The target is small ribosomal subunit protein bS16 from Paraflavitalea: MPVKIRLQRHGSKKRPFYFIVVADARSPRDGKFIQKLGTYNPLTVPATIQLDRQKALDWLHKGAQPTDTVRRILSFKGVLYLKHLLRGVKLGLFDEAAAMVKFQTWHSEHEVHVKKRQEANAKDRRVRRGGVGAPIKRRSEGEAS

The starting design is a 78-residue minibinder: GKEKMEEVIDIYAEAMVKRIERRALSKKSLKEMKEIAKILVSLIKNNLTDEIFELFYIFMRKVFGKDKETNERVRRAL

Co-folded model of the target and the binder:
Amino acid sequence: MPVKIRLQRHGSKKRPFYFIVVADARSPRDGKFIQKLGTYNPLTVPATIQLDRQKALDWLHKGAQPTDTVRRILSFKGVLYLKHLLRGVKLGLFDEAAAMVKFQTWHSEHEVHVKKRQEANAKDRRVRRGGVGAPIKRRSEGEAS
Amino acid sequence: GKEKMEEVIDIYAEAMVKRIERRALSKKSLKEMKEIAKILVSLIKNNLTDEIFELFYIFMRKVFGKDKETNERVRRAL
Repeated sequence: MPVKIRLQRHGSKKRPFYFIVVADARSPRDGKFIQKLGTYNPLTVPATIQLDRQKALDWLHKGAQPTDTVRRILSFKGVLYLKHLLRGVKLGLFDEAAAMVKFQTWHSEHEVHVKKRQEANAKDRRVRRGGVGAPIKRRSEGEAS
Repeated sequence: GKEKMEEVIDIYAEAMVKRIERRALSKKSLKEMKEIAKILVSLIKNNLTDEIFELFYIFMRKVFGKDKETNERVRRAL
């Protein structure tokens, strides 16, 4: 398949910023692309992802191949699960209502996992900033020598 | 706004119920499938965000893409 969904590097040398693009596999990474699907900013905390889910899903149905990193982005934004559910409905494995109950369950669990990561990051930052638990170095009263 | 998103959800819920009624193989199966549809509508409306609505809408457009009546009602609501 000659069409890929990949990250295209933008920004400056020390401040990377990425477009999520559909491009011919033979095109240079940072060259021409067919369509921009969104952006990925790894420098924000948490990293910022903006994605046109409708266009991404349409390209996946046309057979576009995401790179491993883009696949993780599509999974995180729910596009891959939505594609899985649409396939299941098409194959008759479950009906439309059951598929959307499955999606809502996934989304609720995803929200819990995101919240846990945000809370863990906040706790890690508070611990580092406060210095709590740093070893107390006892003063030496020995002779200067 | 939220009013438009809820109207779209109701339109698609009605379309789902009509499909359930047409293909139900038994009275018990019909009752169970309708109950799932009601639970879905309640869950989406009670936790309605732009993200949930976007994903719901993309899914339903793919499922009901050839249903001209439903698509026209959704278009008027938006």

The site is a mostly helical surface of the target, where nonpolar residues such as Leu82, Leu86, Met100 and Phe103 are accompanied by the charged Arg53, Asp58 and Glu96. The binder meets it with three helices, chiefly helix 3. All structures and outcomes here are computational predictions, and none comes from an experiment.

## Candidate 1: R23Y

What happens when tyrosine replaces Arg23 in the binder's first helix?

Result: R23Y is predicted to be strongly deleterious. Arg23 forms a salt bridge with target Glu96, which an uncharged aromatic ring cannot reproduce. The variant has no reliable placement on the target, so the starting design remains the current lead.

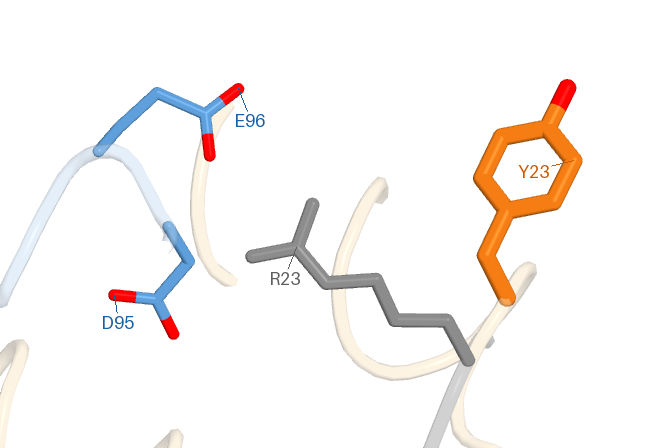
R23Y is shown near target Asp95 and Glu96, with the old side chain gray, the new one orange and target residues blue. The close-ups each come from a single predicted structure, whose polar contacts are dashed; the discussion ignores those that don't recur across predictions.

## Candidate 2: L55Q

How does the binder fare with glutamine in place of Leu55, in helix 3?

Result: It is a far poorer predicted binder, and L55Q is dropped. Leu55 rests against target Arg53 and Phe103, whereas the variant's binding mode is uncertain. A polar amide probably suits this partly aromatic surface badly.

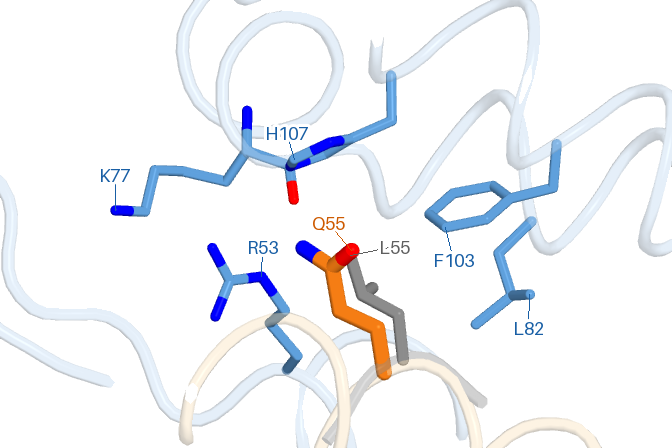
L55Q is overlaid on the earlier design's pose, beside target Arg53, Leu82 and Phe103.

## Candidate 3: I52V

Does shortening binder Ile52 to valine, also in helix 3, make a difference?

Result: I52V is predicted to be beneficial, and this candidate becomes the current lead. Both side chains are branched and nonpolar, and both lie against target His107, so the contacts do not explain the gain.

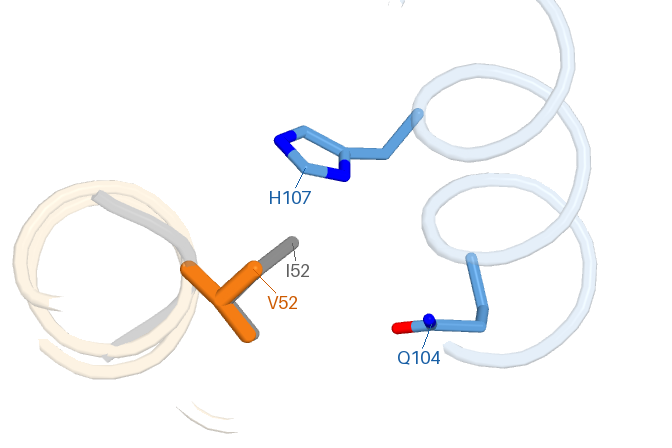
I52V appears with target Gln104 and His107.

## Candidate 4: F59K

What follows from exchanging Phe59 in binder helix 3 for lysine?

Result: F59K gives a much poorer predicted binder and is set aside. Phe59 nestles among target Leu82, Leu85, Leu86, Ala99 and Met100. No dependable complex emerges with lysine, plausibly because burying a charge among nonpolar side chains is costly.

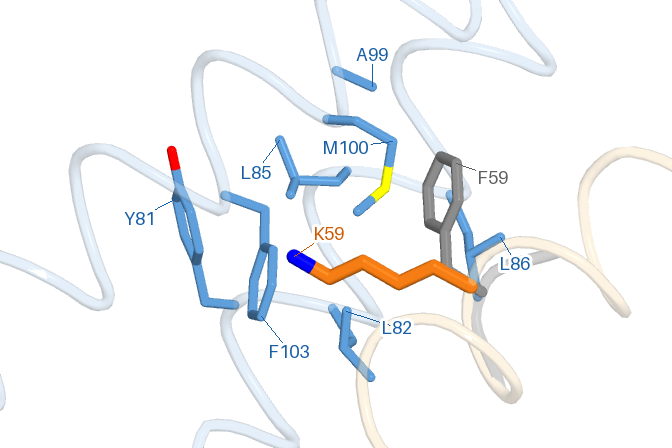
F59K is superimposed on the earlier design's pose, among target Leu82, Leu85, Leu86 and Met100.

## Candidate 5: L40V

In binder helix 2, what is the effect of changing Leu40 to valine?

Result: The candidate is a better predicted binder, so L40V joins I52V in the current lead. Leucine touches target Ala97, Met100 and Val101, and valine keeps only Met100 and Val101. Elsewhere, binder Ile44 now meets target Gln104 and binder Leu55 meets target Gly78, so the benefit may come from a small shift in how the helices sit.

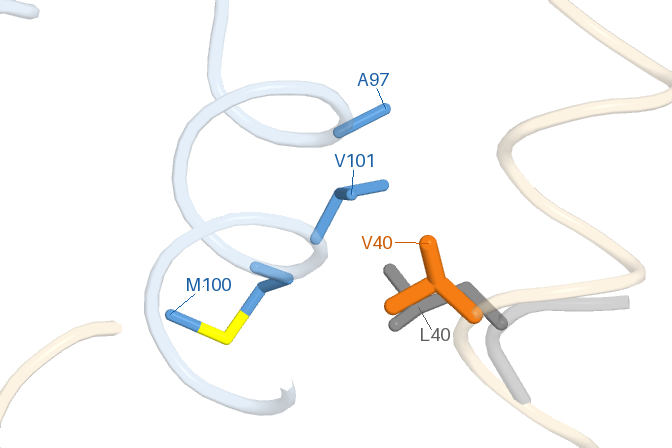
L40V is drawn with target Ala97, Met100 and Val101.

## Candidate 6: E51Y

How does tyrosine compare with Glu51 in the binder's third helix?

Result: E51Y is predicted to be highly deleterious and is not kept. Glu51 lies against target Arg53, forms a salt bridge with it and hydrogen-bonds to target His107, although the like charge of target Glu111 is close. The variant cannot be positioned with confidence, and either lost charge or added bulk could be responsible.

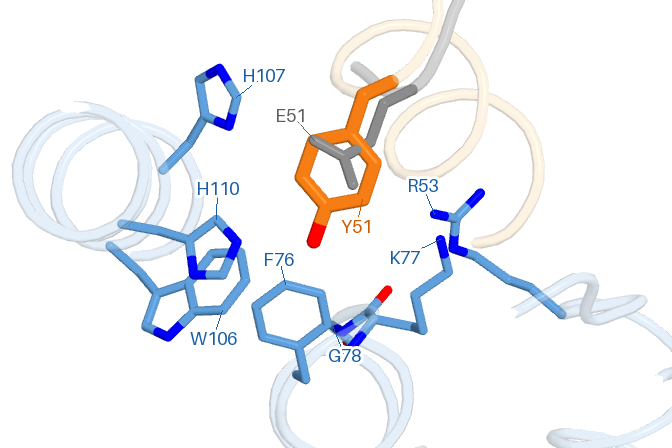
E51Y is shown amid target residues including Arg53, Trp106 and His107.

## Candidate 7: L55T

What if binder Leu55 becomes threonine?

Result: This is a far poorer predicted binder, and the current lead stands. Leucine contacts target Arg53, Gly78 and Phe103, while threonine leaves the complex poorly defined. Together with L55Q, this suggests that the position needs a sizeable nonpolar side chain.

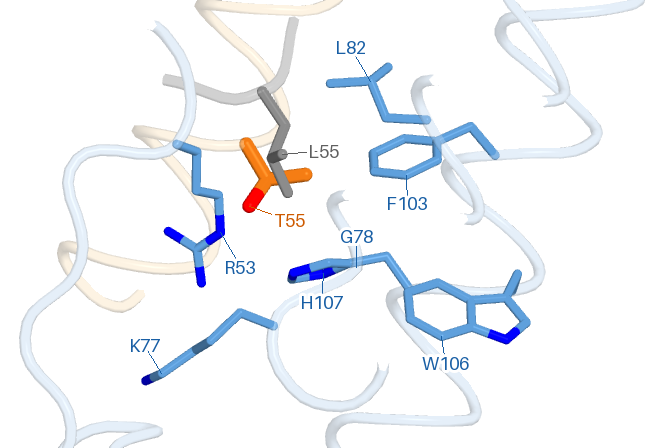
L55T appears beside target Arg53, Gly78 and Phe103.

## Candidate 8: F59M

How does methionine perform in place of binder Phe59?

Result: F59M is predicted to be severely deleterious, so phenylalanine stays. In the current lead, the ring touches target Leu82, Leu85, Leu86, Val89, Ala99 and Met100, but the variant yields no trustworthy arrangement. Since methionine is also nonpolar, the ring's size and rigid shape probably matter as well as its hydrophobicity.

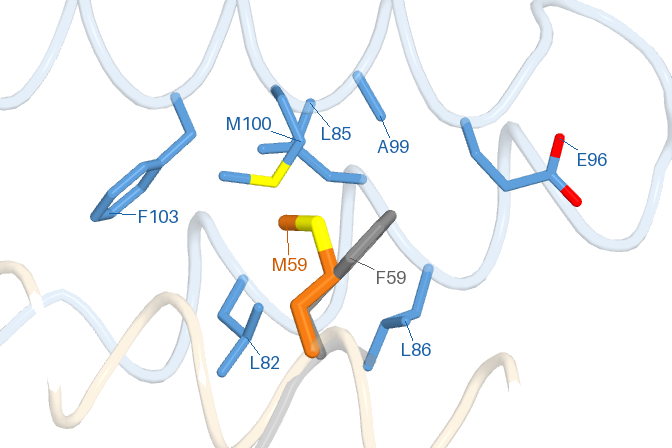
F59M is drawn among target Leu82, Leu85, Leu86, Ala99 and Met100.

## Candidate 9: V40M

What does methionine do in place of Val40 in binder helix 2?

Result: V40M makes a much better predicted binder, which becomes the current lead and retains I52V. Met40 keeps valine's contacts with target Met100 and Val101 and also reaches Ala97. Binder Ile36, Leu43 and Ile44 gain contacts with target Ala98, Val101 and Phe103, respectively. Leucine also reaches target Ala97 yet ranks below valine, so reach alone is an unlikely explanation. A flexible, unbranched chain may let helix 2 settle more snugly.

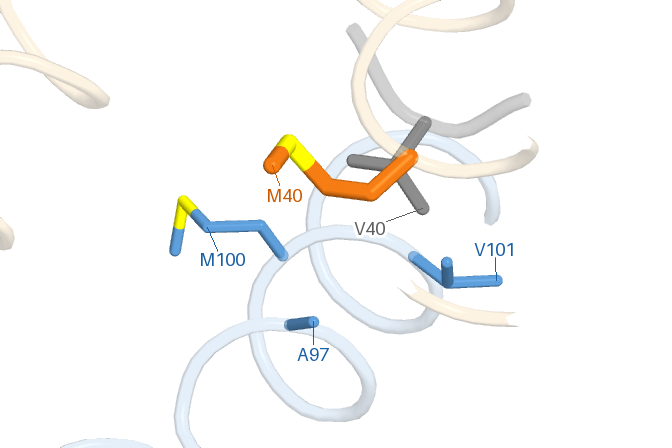
V40M is shown against target Ala97, Met100 and Val101.

## Candidate 10: N47V

Further along binder helix 2, what comes of turning Asn47 into valine?

Result: N47V is predicted to be deleterious and is left behind. Either residue touches target Gln104, so the contacts offer no clear cause. A polar side chain may be the more suitable neighbor for glutamine.

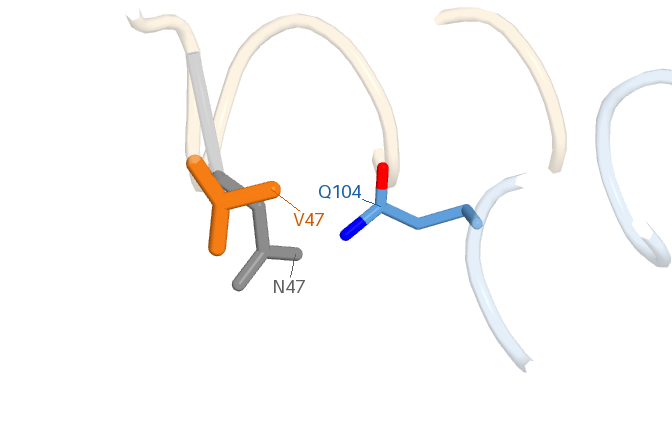
N47V appears next to target Gln104.

## Candidate 11: L55F

How does the binder respond when Leu55 becomes phenylalanine?

Result: L55F is predicted to be neutral, and the current lead keeps leucine. The ring preserves the contacts with target Arg53, Gly78 and Phe103 and adds Leu82, without evident benefit. In light of the glutamine and threonine variants, nonpolar bulk seems more important here than exact shape.

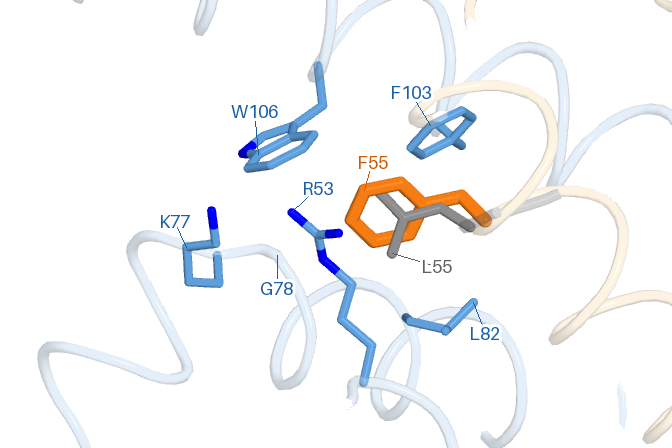
L55F is drawn with target Arg53, Gly78, Leu82 and Phe103.

## Candidate 12: E51S

What is the consequence of replacing binder Glu51 with serine?

Result: The candidate is a poorer predicted binder and is not adopted. Serine hydrogen-bonds to target Arg53 but gives up the salt bridge and packing there, along with the bond to target His107. Charge is lost as in E51Y, and the milder penalty may reflect how much more easily a small residue fits.

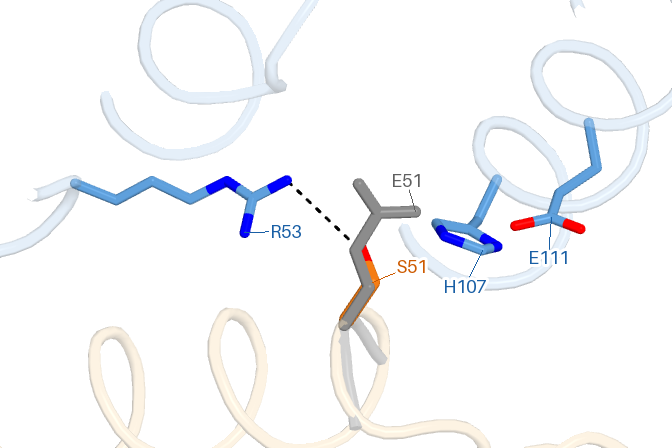
E51S is shown near target Arg53, His107 and Glu111.

## Candidate 13: N47D

Does it matter if binder Asn47 becomes aspartate?

Result: The substitution is predicted to be neutral, and asparagine stays. Aspartate only grazes target Gln104, against which asparagine rests. Because valine keeps that contact and fares worse, polarity or shape may count for more than the contact itself.

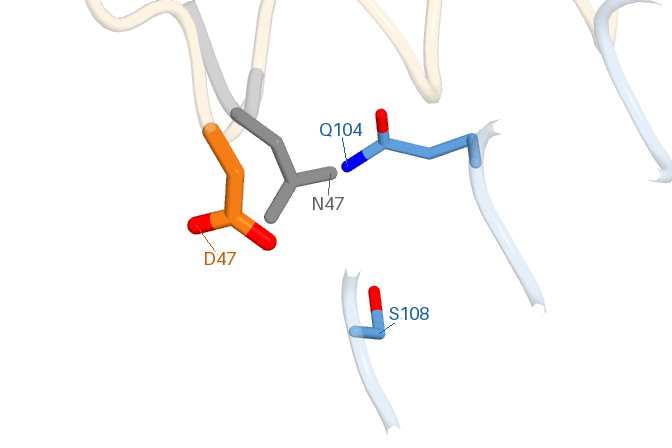
N47D appears with target Gln104 and Ser108.

## Candidate 14: E51D

What happens when binder Glu51 is shortened to aspartate?

Result: E51D gives a comparable predicted binder, leaving the current lead unchanged. Aspartate keeps the salt bridge to target Arg53 and remains near target Glu111, but loses the packing against Arg53 and the hydrogen bond to target His107. Set beside serine and tyrosine, it points to negative charge as the main requirement.

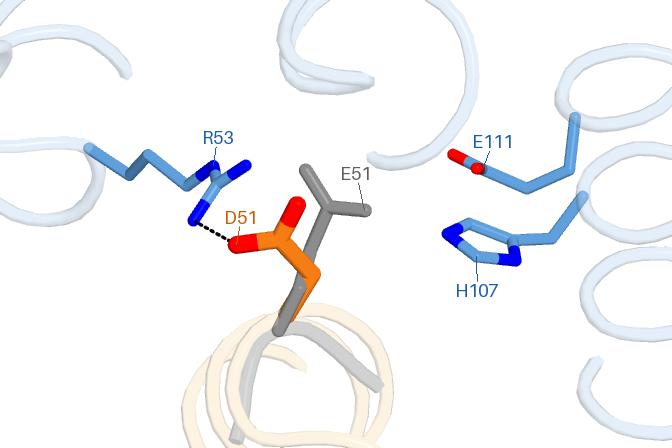
E51D is drawn beside target Arg53, His107 and Glu111.

## Candidate 15: R23M

Back in binder helix 1, how does methionine compare with Arg23?

Result: R23M is predicted to be strongly deleterious and is discarded. The salt bridge to target Glu96 disappears, and Met23 finds no consistent partner on the target. Binder Lys62 also loses contact with target Leu57. Methionine and tyrosine differ in shape but both lack arginine's positive charge, the likely reason for their large penalties.

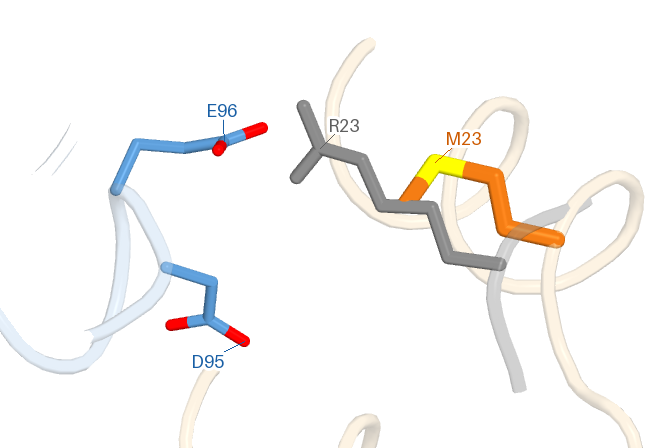
R23M is shown with target Asp95 and Glu96.

## Candidate 16: K62G

What is the effect of glycine in place of Lys62 in binder helix 3?

Result: K62G yields a poorer predicted binder, so lysine remains. Lys62 forms a salt bridge with target Asp58 and lies along target Leu57 and Leu86, whereas glycine merely brushes Leu86. Binder Ile44 also parts from target Phe103. These losses may all contribute, as may glycine's tendency to loosen helices.

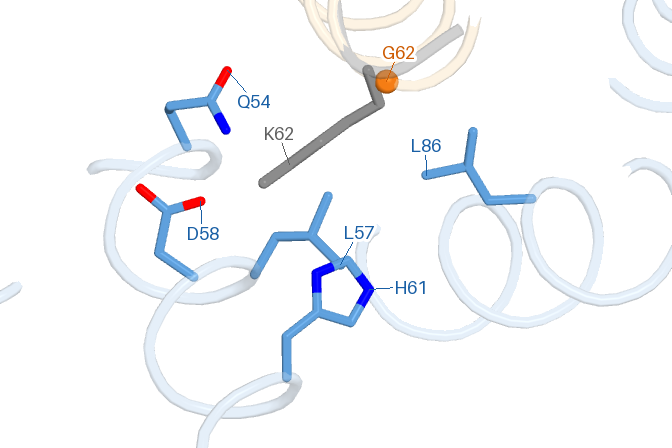
K62G appears near target Leu57, Asp58 and Leu86.

## Candidate 17: M16L

How does leucine fare in place of Met16 in binder helix 1?

Result: M16L is predicted to be neutral and is not carried forward. Both residues sit against target Glu96 and Ala97, suggesting that either nonpolar chain can serve. Binder Met40 loses its contact with target Val101 at no apparent cost.

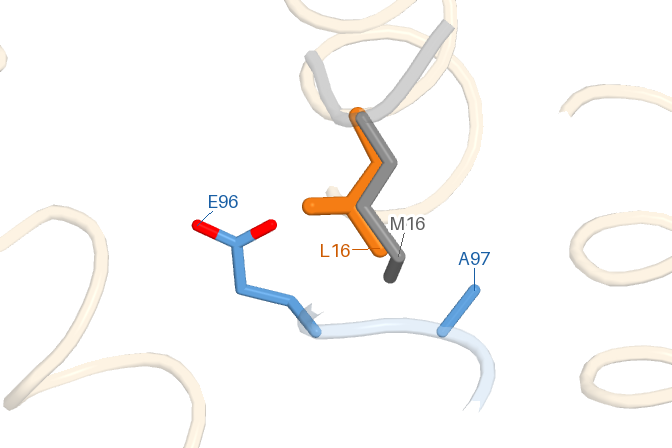
M16L is drawn against target Glu96 and Ala97.

## What the target favors

The best design overall is candidate 9, a far better predicted binder than the start, with a confidently modelled interface. Relative to the start, it carries L40M and I52V: GKEKMEEVIDIYAEAMVKRIERRALSKKSLKEMKEIAKIMVSLIKNNLTDEVFELFYIFMRKVFGKDKETNERVRRAL

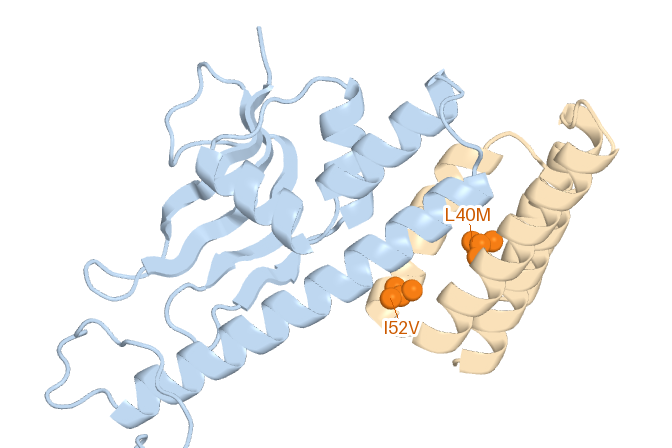
The whole final complex shows the target in pale blue and the binder in pale orange, with binder Met40 and Val52 as orange spheres.

The predictions favor a nonpolar center on binder helix 3, with phenylalanine at 59 facing the target's leucine-rich patch and leucine or phenylalanine at 55 beside target Phe103. Methionine is the preferred residue tried at binder position 40, against target Ala97, Met100 and Val101, and valine is preferred to isoleucine at binder position 52.

Around this center, they favor complementary charges: binder Arg23 for target Glu96, binder Glu51 or Asp51 for target Arg53, and binder Lys62 for target Asp58. The binder has some latitude at 16, for methionine or leucine, and at 47, for asparagine or aspartate.

The substitutions that the predictions disfavor in the binder are uncharged residues at 23 or 51, polar residues at 55, valine at 47, glycine at 62, and loss of the ring at 59, even to a nonpolar methionine.